Antibody edits against a DUF3168 domain-containing protein

Target, a DUF3168 domain-containing protein: MEPIMTPTAAIYTFMAGFGIPAYTATSVPDNAEFPYITYELAVDDFWGGEVALVMDIWYRGDSEAEPNAKAREVSKALIGCKCIPCDGGGVILKKGSPFCQSMGDAADGKIKRRHINVTAEFITSF

Starting antibody Fv: VH: EVQLVESGGGLVKPGGSLKLSCAASGFTIGDHMMSWVRQSPEKRLEWVAEVLGGGNLIYYPDTLTGRFTISRDNAKNTLYLEMTSLRSEDTAMYYCASPVNNIDYWGQGTLVTVSA VL: DIVMTQSPSSLAVSVGEKVTMSCRSSQSLFHEDVQENIFAWFQQKPGQSPKMLIYWASTRASGVPDRFTGSGSGTDFTLTISSVQAEDLAVYYCKQNYKGSTFGGGTKLEIK

Predicted complex (target, then binder):
């Protein structure tokens, strides 16, 4: 019997669906190999519908082509919305604003980071 | 076997405080949506607090904001509701609830009575 | 706030009879992005905690008998019990989660 995903697992499954490892921002292994995705629900304590979901795509190398292509893949997955059934309801993901920002790292000039804003709405059937 | 057991209810005077507990077994609460729902003596049901996303997303109705705090301790697999500045209208049976595999589980409730 | 109004407040029927009860919301509960009504029916038997019967207006929760049917959309919702059994003695509540969470006042079902 297939278990029903929790809301947390539904978000992980979306993040892990892009062909590179995904971690919550607090769970990145010390030896994590590029490329990878990190994400975090960045939230007020009061929930009024939509919540900021911050996603970062991490590459290391000289080229911007791969991180740009991955960011476009995420953009395509969020055209309109991404609606994911989960335990007790569902999760709706949409593009945030601004959608994507390129960032570097002061200590390592080969790091290519794409900072992606997503909005999440949690719907309960409960 | 999924089970939720509330405790910590009792008699308090107006302005007082209580902290309710909901001990969960049969599943790990940190991954699940969990709620506190109260039922008045007139049998009206009212949702009073909800937590999602491992404790990062917390929601209260506007009328209760600032007086009630939901929290959870994943190591103890326990959900809490801290209630302050209690009023007579807070008298109710307090249930905790969670969906697990799209089945809603509720505890038996714990009674809170606010009376002078 | 979204107001949920249930009718009737109580009714009594014999075993085997069909029962219909209504719930109206003060605004539409249809969510365009998920294409579902964010609406549920709950049952509370005497001395017990509530139990979800129907979610998203018409989907039966696991283990709920076929005699329970939810219907309606937007602002008007109906719970139907096709052949009432003795164990169906309960108060039935509707609930919306479209904006916050609001329960209706309940419909008490008695068995003659």
């Amino acid at each position: 019997m297939e278990p029903i995903m929790t809301p947390t697992a539904a978000i992980y499954t979306f993040m892990a669906g892009f062909g590179i490892p995904a971690y919550t921002a607090t769970s990145v292994p010390d030896n994590a190999e590029f490329p990878y995705i990190t994400y975090e629900l960045a939230v007020d304590d009061f929930w009024g519908g939509e919540v900021a979901l911050v996603m970062d795509i991490w590459y290391r190398g000289d080229s911007e082509a791969e991180p740009n292509a991955k960011a476009r893949e995420v953009s395509k997955a969020l055209i309109g919305c991404k609606c994911i059934p989960c335990d007790g309801g569902g999760v709706i993901l949409k593009k945030g604003s601004p959608f994507c920002q390129s960032m570097g790292d002061a200590a390592d000039g080969k790091i290519k980071r794409r900072h992606i804003n997503v909005t999440a709405e949690f719907i309960t059937s409960f | 076997e999924v089970q939720l057991v509330e405790s910590g209810g009792g008699l308090v005077k107006p302005g007082g405080s209580l902290k309710l507990s909901c001990a969960a077994s049969g599943f790990t609460i940190g991954d699940h949506m969990m709620s506190w729902v109260r039922q008045s003596p007139e049998k009206r049901l009212e949702w009073v607090a909800e937590v999602l996303g491992g404790g990062n997303l917390i929601y209260y109705p506007d009328t209760l904001t600032g007086r009630f705090t939901i929290s959870r301790d994943n190591a103890k697999n326990t959900l809490y509701l801290e209630m302050t500045s209690l009023r007579s209208e807070d008298t109710a049976m307090y249930y905790c609830a969670s969906p697990v595999n799209n089945i809603d589980y509720w505890g038996q409730g714990t009674l809170v009575t606010v009376s002078a | 706030d979204i107001v949920m109004t249930q009718s009737p407040s109580s009714l009594a029927v014999s075993v085997g009879e069909k029962v219909t009860m209504s719930c109206r919301s003060s605004q539409s509960l249809f969510h365009e992005d998920v294409q579902e009504n964010i609406f549920a029916w709950f049952q509370q038997k005497p001395g017990q905690s509530p139990k979800m019967l129907i979610y998203w207006a018409s989907t039966r929760a696991s283990g709920v008998p076929d005699r329970f049917t939810g219907s309606g959309s937007g602002t008007d919702f109906t719970l139907t019990i096709s052949s009432v059994q003795a164990e169906d003695l309960a108060v039935y509540y509707c609930k919306q989660n479209y904006k916050g969470s609001t329960f209706g006042g309940g419909t008490k079902l008695e068995i003659k």

The site includes the target's N-terminal stretch around I4 and T6, a hydrophobic patch around L41, W47 and F122, the D87–G89 loop, neighbouring I92 and K94, and the tail from E121 to F126. HC and LC mark the antibody's heavy and light chains, each numbered sequentially rather than by an antibody scheme. Every structure, gain and loss described here is a computational estimate, not a measurement.

1. Might HC G54K/N102R wreck binding? In the starting design, G54 in CDR-H2 grazes target T8, while N102 in CDR-H3 rests against target I4 and hydrogen-bonds to D87 and the G88 backbone. Result: Binding is predicted to worsen, and the starting design stays. The complex cannot be modelled reliably, so any reason is a guess; the long cationic side chains may not fit.

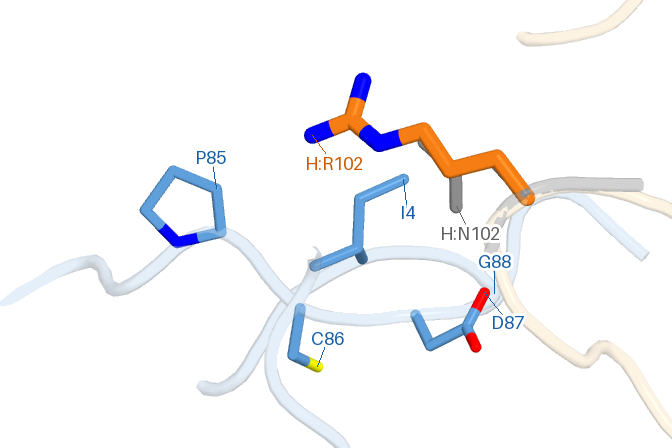
HC N102R beside target I4, D87 and G88, with the old side chain gray, the new one orange and target residues blue. Throughout, dashed lines are the polar contacts of just the one model drawn; the text counts only contacts that most of the models share.

2. Is HC G55Y/D104L predicted to improve on the running best? G55 in CDR-H2 has no lasting contact, and D104 in CDR-H3 lies against target F126. Result: Yes, an improvement, and both edits carry forward. Y55 covers target T8, I11 and L41, while L104 keeps the F126 contact. The ring probably buries unused hydrophobic surface, and leucine should suit a phenylalanine neighbour better than a charge does, though their shares are unknown.

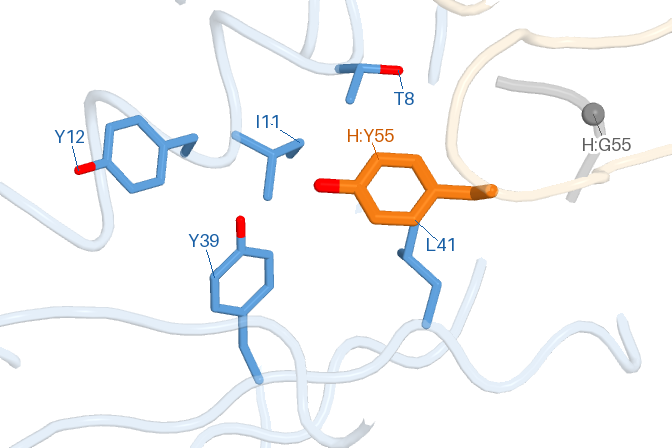
HC G55Y near target T8, I11 and L41, with the old binder overlaid on the new pose.

3. How does HC L104G with LC Y98F change affinity? L104 sits against target F126; Y98 in CDR-L3 has no persistent contact. Result: The pair is predicted to lower it and is dropped. G104 hardly reaches F126, and F98 remains unengaged. Lost hydrophobic cover for F126 is the likelier cause.

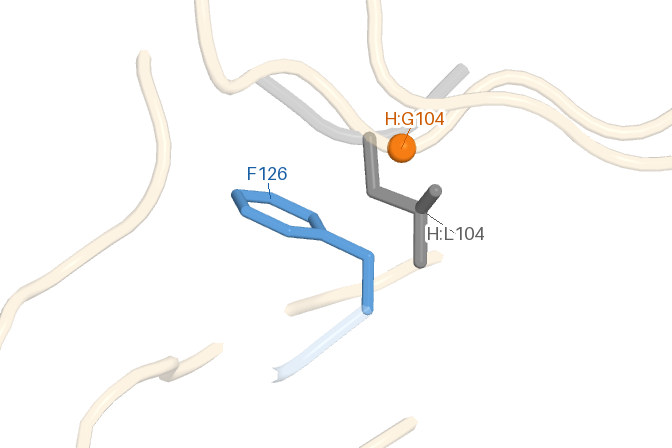
HC L104G beside target F126.

4. Is HC H32Y/G54L affinity-enhancing, affinity-reducing or neutral? H32 in CDR-H1 touches target T6, and G54 brushes T8. Result: Affinity-reducing, by prediction, so neither is kept. Y32 still touches T6, and L54 meets T8, adding a hydrogen bond from its backbone. However, HC N101 and LC N97 lose bonds to the target backbone at I4 and T124, suggesting that the extra bulk shifts the fit.

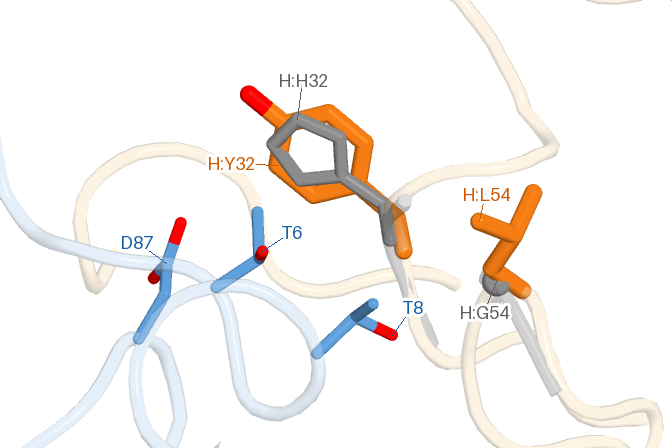
HC H32Y/G54L near target T6, T8 and D87.

5. What impact does HC L104W with LC H31Y have on binding? L104 contacts target F126, and H31 in CDR-L1 hydrogen-bonds to target E121. Result: Negative in the prediction; the running best stands. W104 reaches target G88 and F126 and bonds to S125, while Y31 keeps the E121 bond and adds I92. Yet HC P99 loses F126 and LC D33 loses I92, so the larger rings may displace useful neighbours.

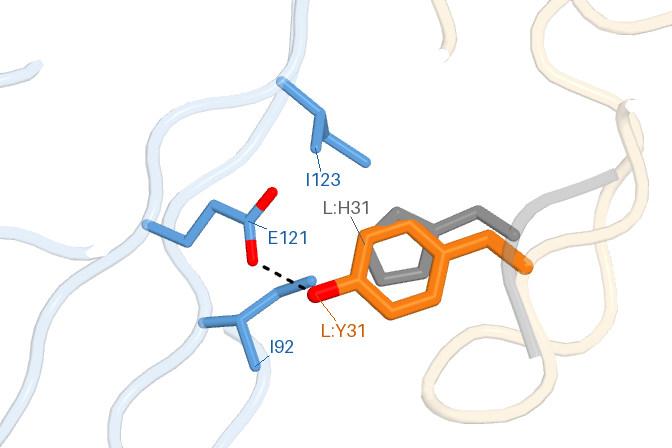
LC H31Y beside target I92, E121 and I123.

6. Does HC D31T with LC Y55N bind better or worse than the running best? D31 in CDR-H1 touches target T6 and T8, and framework residue LC Y55 leans on target S125. Result: Worse, as modelled, and both are discarded. T31 retains only T6. N55 hydrogen-bonds to S125, but LC W56 and N97 lose bonds to target T124, plausibly a poor exchange.

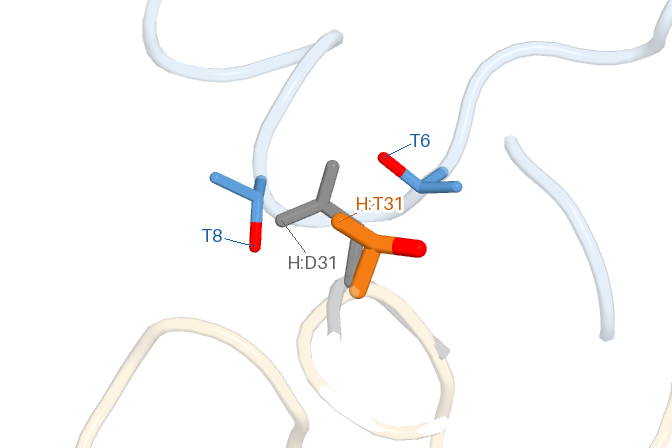
HC D31T beside target T6 and T8.

7. Is HC Y55G/L104G cause for worry? Y55 covers target T8, I11 and L41, and L104 meets F126. Result: Yes, predicted binding is far worse, and the running best holds. G55 makes no stable contact and G104 only skims F126. New contacts from HC N56 to target L41 and D44 apparently cannot compensate. The drop exceeds that of candidate 3, which also has L104G, suggesting that the tyrosine matters.

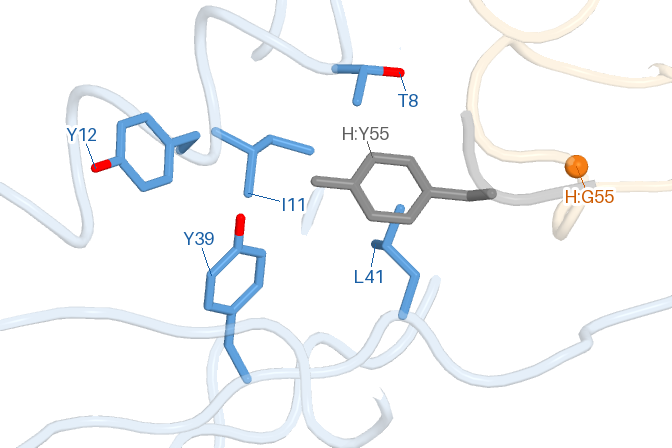
HC Y55G near target T8, I11 and L41.

8. Would HC I103V with LC D33K be an improvement? I103 in CDR-H3 has no regular contact. D33 in CDR-L1 touches target I92 and forms a salt bridge with K94, though it also lies near the like-charged E121. Result: No, a predicted step backward, and it is not kept. V103 remains unengaged, while K33 keeps I92 but puts positive charge beside K94. Turning attraction into repulsion probably explains the loss.

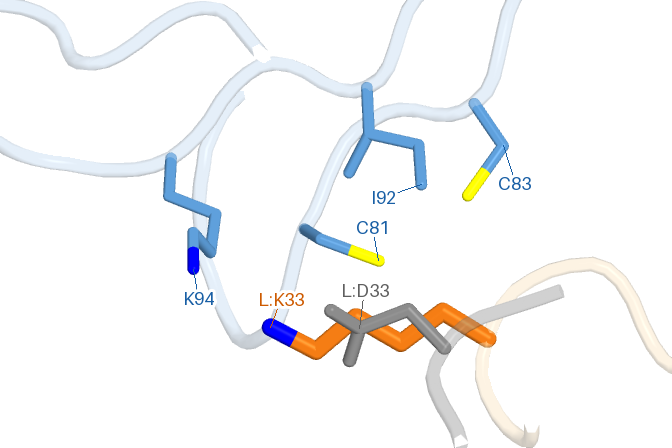
LC D33K beside target I92 and K94.

9. What does HC N101S with LC S101T do to affinity? N101 in CDR-H3 hydrogen-bonds to the target I4 backbone and, through its own backbone, to D87. S101 in CDR-L3 has no consistent contact. Result: It probably lowers predicted affinity, so the pair is dropped. HC S101 keeps the D87 bond but loses the one to I4, perhaps because serine is too short. LC T101 gains no contact.

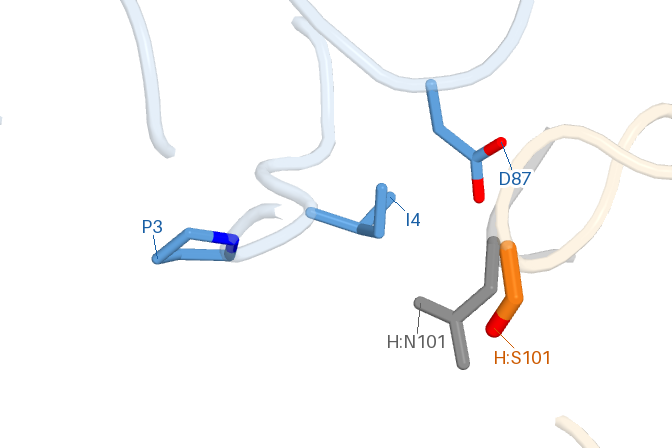
HC N101S near target P3, I4 and D87.

10. How should LC K95T/Y98I be categorised? In CDR-L3, K95 lies along target F126 and hydrogen-bonds to its backbone, while Y98 has no settled partner. Result: Affinity-reducing in the model; neither edit survives. T95 scarcely touches F126, I98 stays unengaged, and LC W56 and N97 lose bonds to target T124. Lysine's reach, and perhaps its charge near the end of the target chain, may secure this tail.

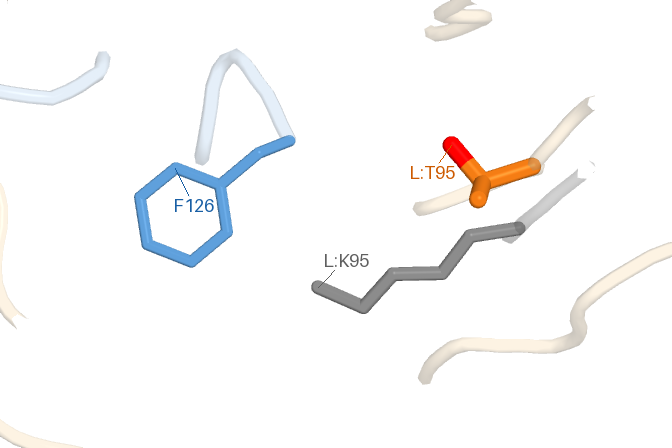
LC K95T beside target F126.

11. How would you describe the effect of HC M33H with LC Y55R? M33 in CDR-H1 touches target T124, and LC Y55 touches S125. Result: Positive, by prediction, making this the running best. H33 contacts target P7 and G88 instead, R55 keeps S125, and HC H32 gains a hydrogen bond to D87. A flat ring may fit well against proline and glycine, although either edit could supply the gain.

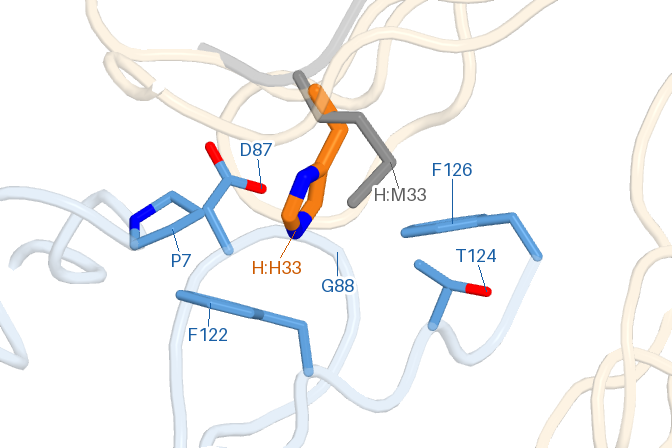
HC M33H among target P7, G88, T124 and F126.

12. Does HC H32P with LC D33E leave binding better or worse? H32 touches target T6 and bonds to D87; D33 touches target I92 and pairs with K94. Result: Predicted binding is worse, and both are set aside. E33 preserves the salt bridge and adds target C81, but P32 loses its contacts, and HC H33 leaves P7 and G88. Proline, which cannot donate a hydrogen bond and may reshape the loop, is the stronger suspect.

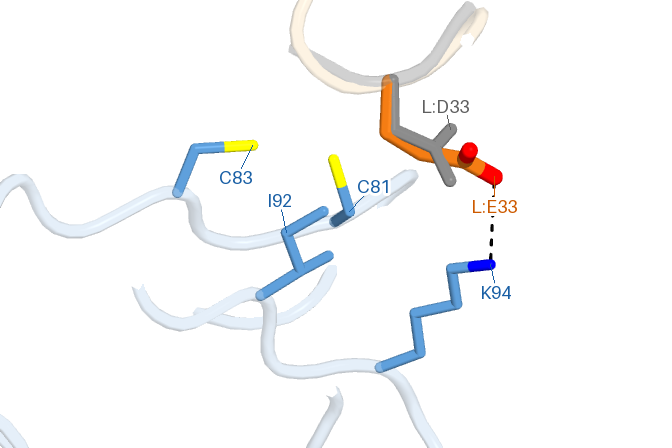
LC D33E near target C81, I92 and K94.

13. Could HC H33Y/N56D damage binding? H33 rests on target P7 and G88, and N56 in CDR-H2 just reaches target V43. Result: No, the pair is predicted to enhance it, and both edits carry forward. Y33 keeps P7 and G88 and extends to target W47, T124 and F126, while D56 has no lasting contact. The larger ring probably fills the space where these segments meet, though it is not tested alone.

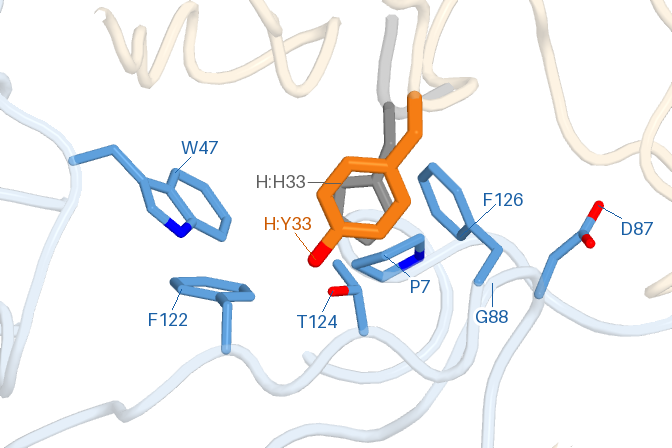
HC H33Y among target P7, W47, G88, T124 and F126.

14. Is HC Y33L/D56R expected to beat the running best? Y33 spans target P7, W47, G88, T124 and F126; D56 is unengaged. Result: No, it is a large predicted step backward and is discarded. L33 retains only T124, R56 grazes V43, and HC H32 loses its D87 bond. Like the original methionine, leucine seems unable to cover what a ring can.

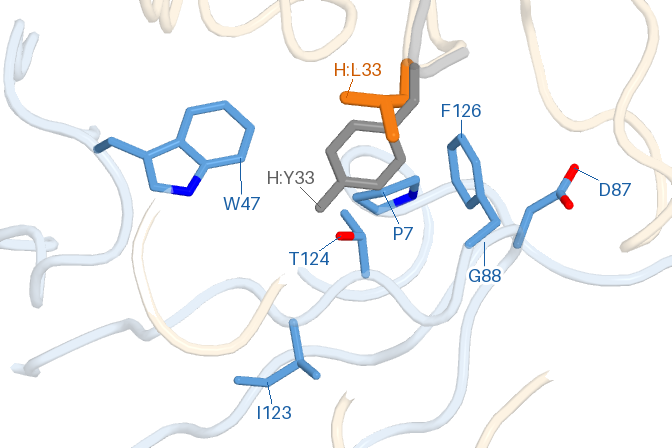
HC Y33L among target P7, W47, G88, T124 and F126.

15. How does HC H32N/N102K affect affinity? H32 bonds to target D87, while N102 touches target I4 and bonds to D87 and the G88 backbone. Result: Predicted affinity falls, and the running best remains. N32 keeps D87 and touches T6. K102 keeps I4 and D87 but loses the G88 bond, and HC N101 loses its bond to I4. Together with candidate 1, this suggests that a compact amide suits position 102 better than a long cation.

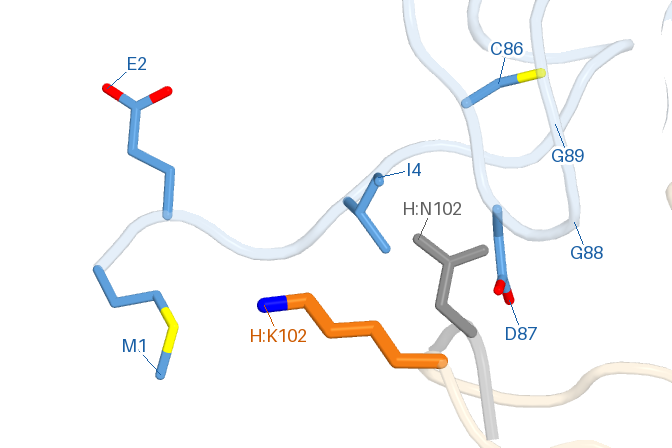
HC N102K near target I4, D87 and G88.

Candidate 13 is the overall best, with a confidently modelled interface and predicted binding far better than the start. It carries HC M33Y/G55Y/N56D/D104L and LC Y55R.

Final sequence: VH: EVQLVESGGGLVKPGGSLKLSCAASGFTIGDHYMSWVRQSPEKRLEWVAEVLGGYDLIYYPDTLTGRFTISRDNAKNTLYLEMTSLRSEDTAMYYCASPVNNILYWGQGTLVTVSA VL: DIVMTQSPSSLAVSVGEKVTMSCRSSQSLFHEDVQENIFAWFQQKPGQSPKMLIRWASTRASGVPDRFTGSGSGTDFTLTISSVQAEDLAVYYCKQNYKGSTFGGGTKLEIK

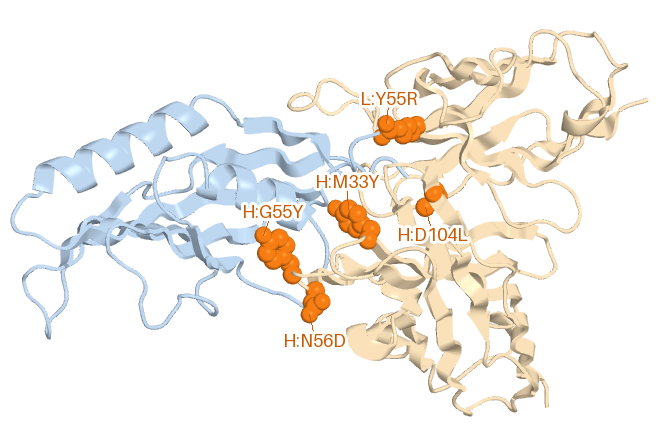
The final complex, with the target pale blue, the binder pale orange and side chains that differ from the start as orange spheres.

What does this target want from a binder? Edits always come in pairs here, so single-position preferences are inferences. The predictions favor tyrosine at HC 33, between target P7, W47, G88 and the tail, and at HC 55, over target T8, I11, L41 and F122. Around target F126 they favor a medium hydrophobic side chain at HC 104 and lysine at LC 95. The polar anchors to keep are HC H32, N101 and N102 against target I4, D87 and G88, LC N97 against target T124, and an acid at LC 33 facing target K94.

The predictions argue against stripping side chains from HC 55 or 104, an aliphatic residue at HC 33, proline at HC 32, shortening HC N101 or LC K95, and positive charge at LC 33 or HC 102. Bulk also needs care: candidates with larger residues at HC 54 or tryptophan at HC 104 are predicted to bind worse, even where they add contacts.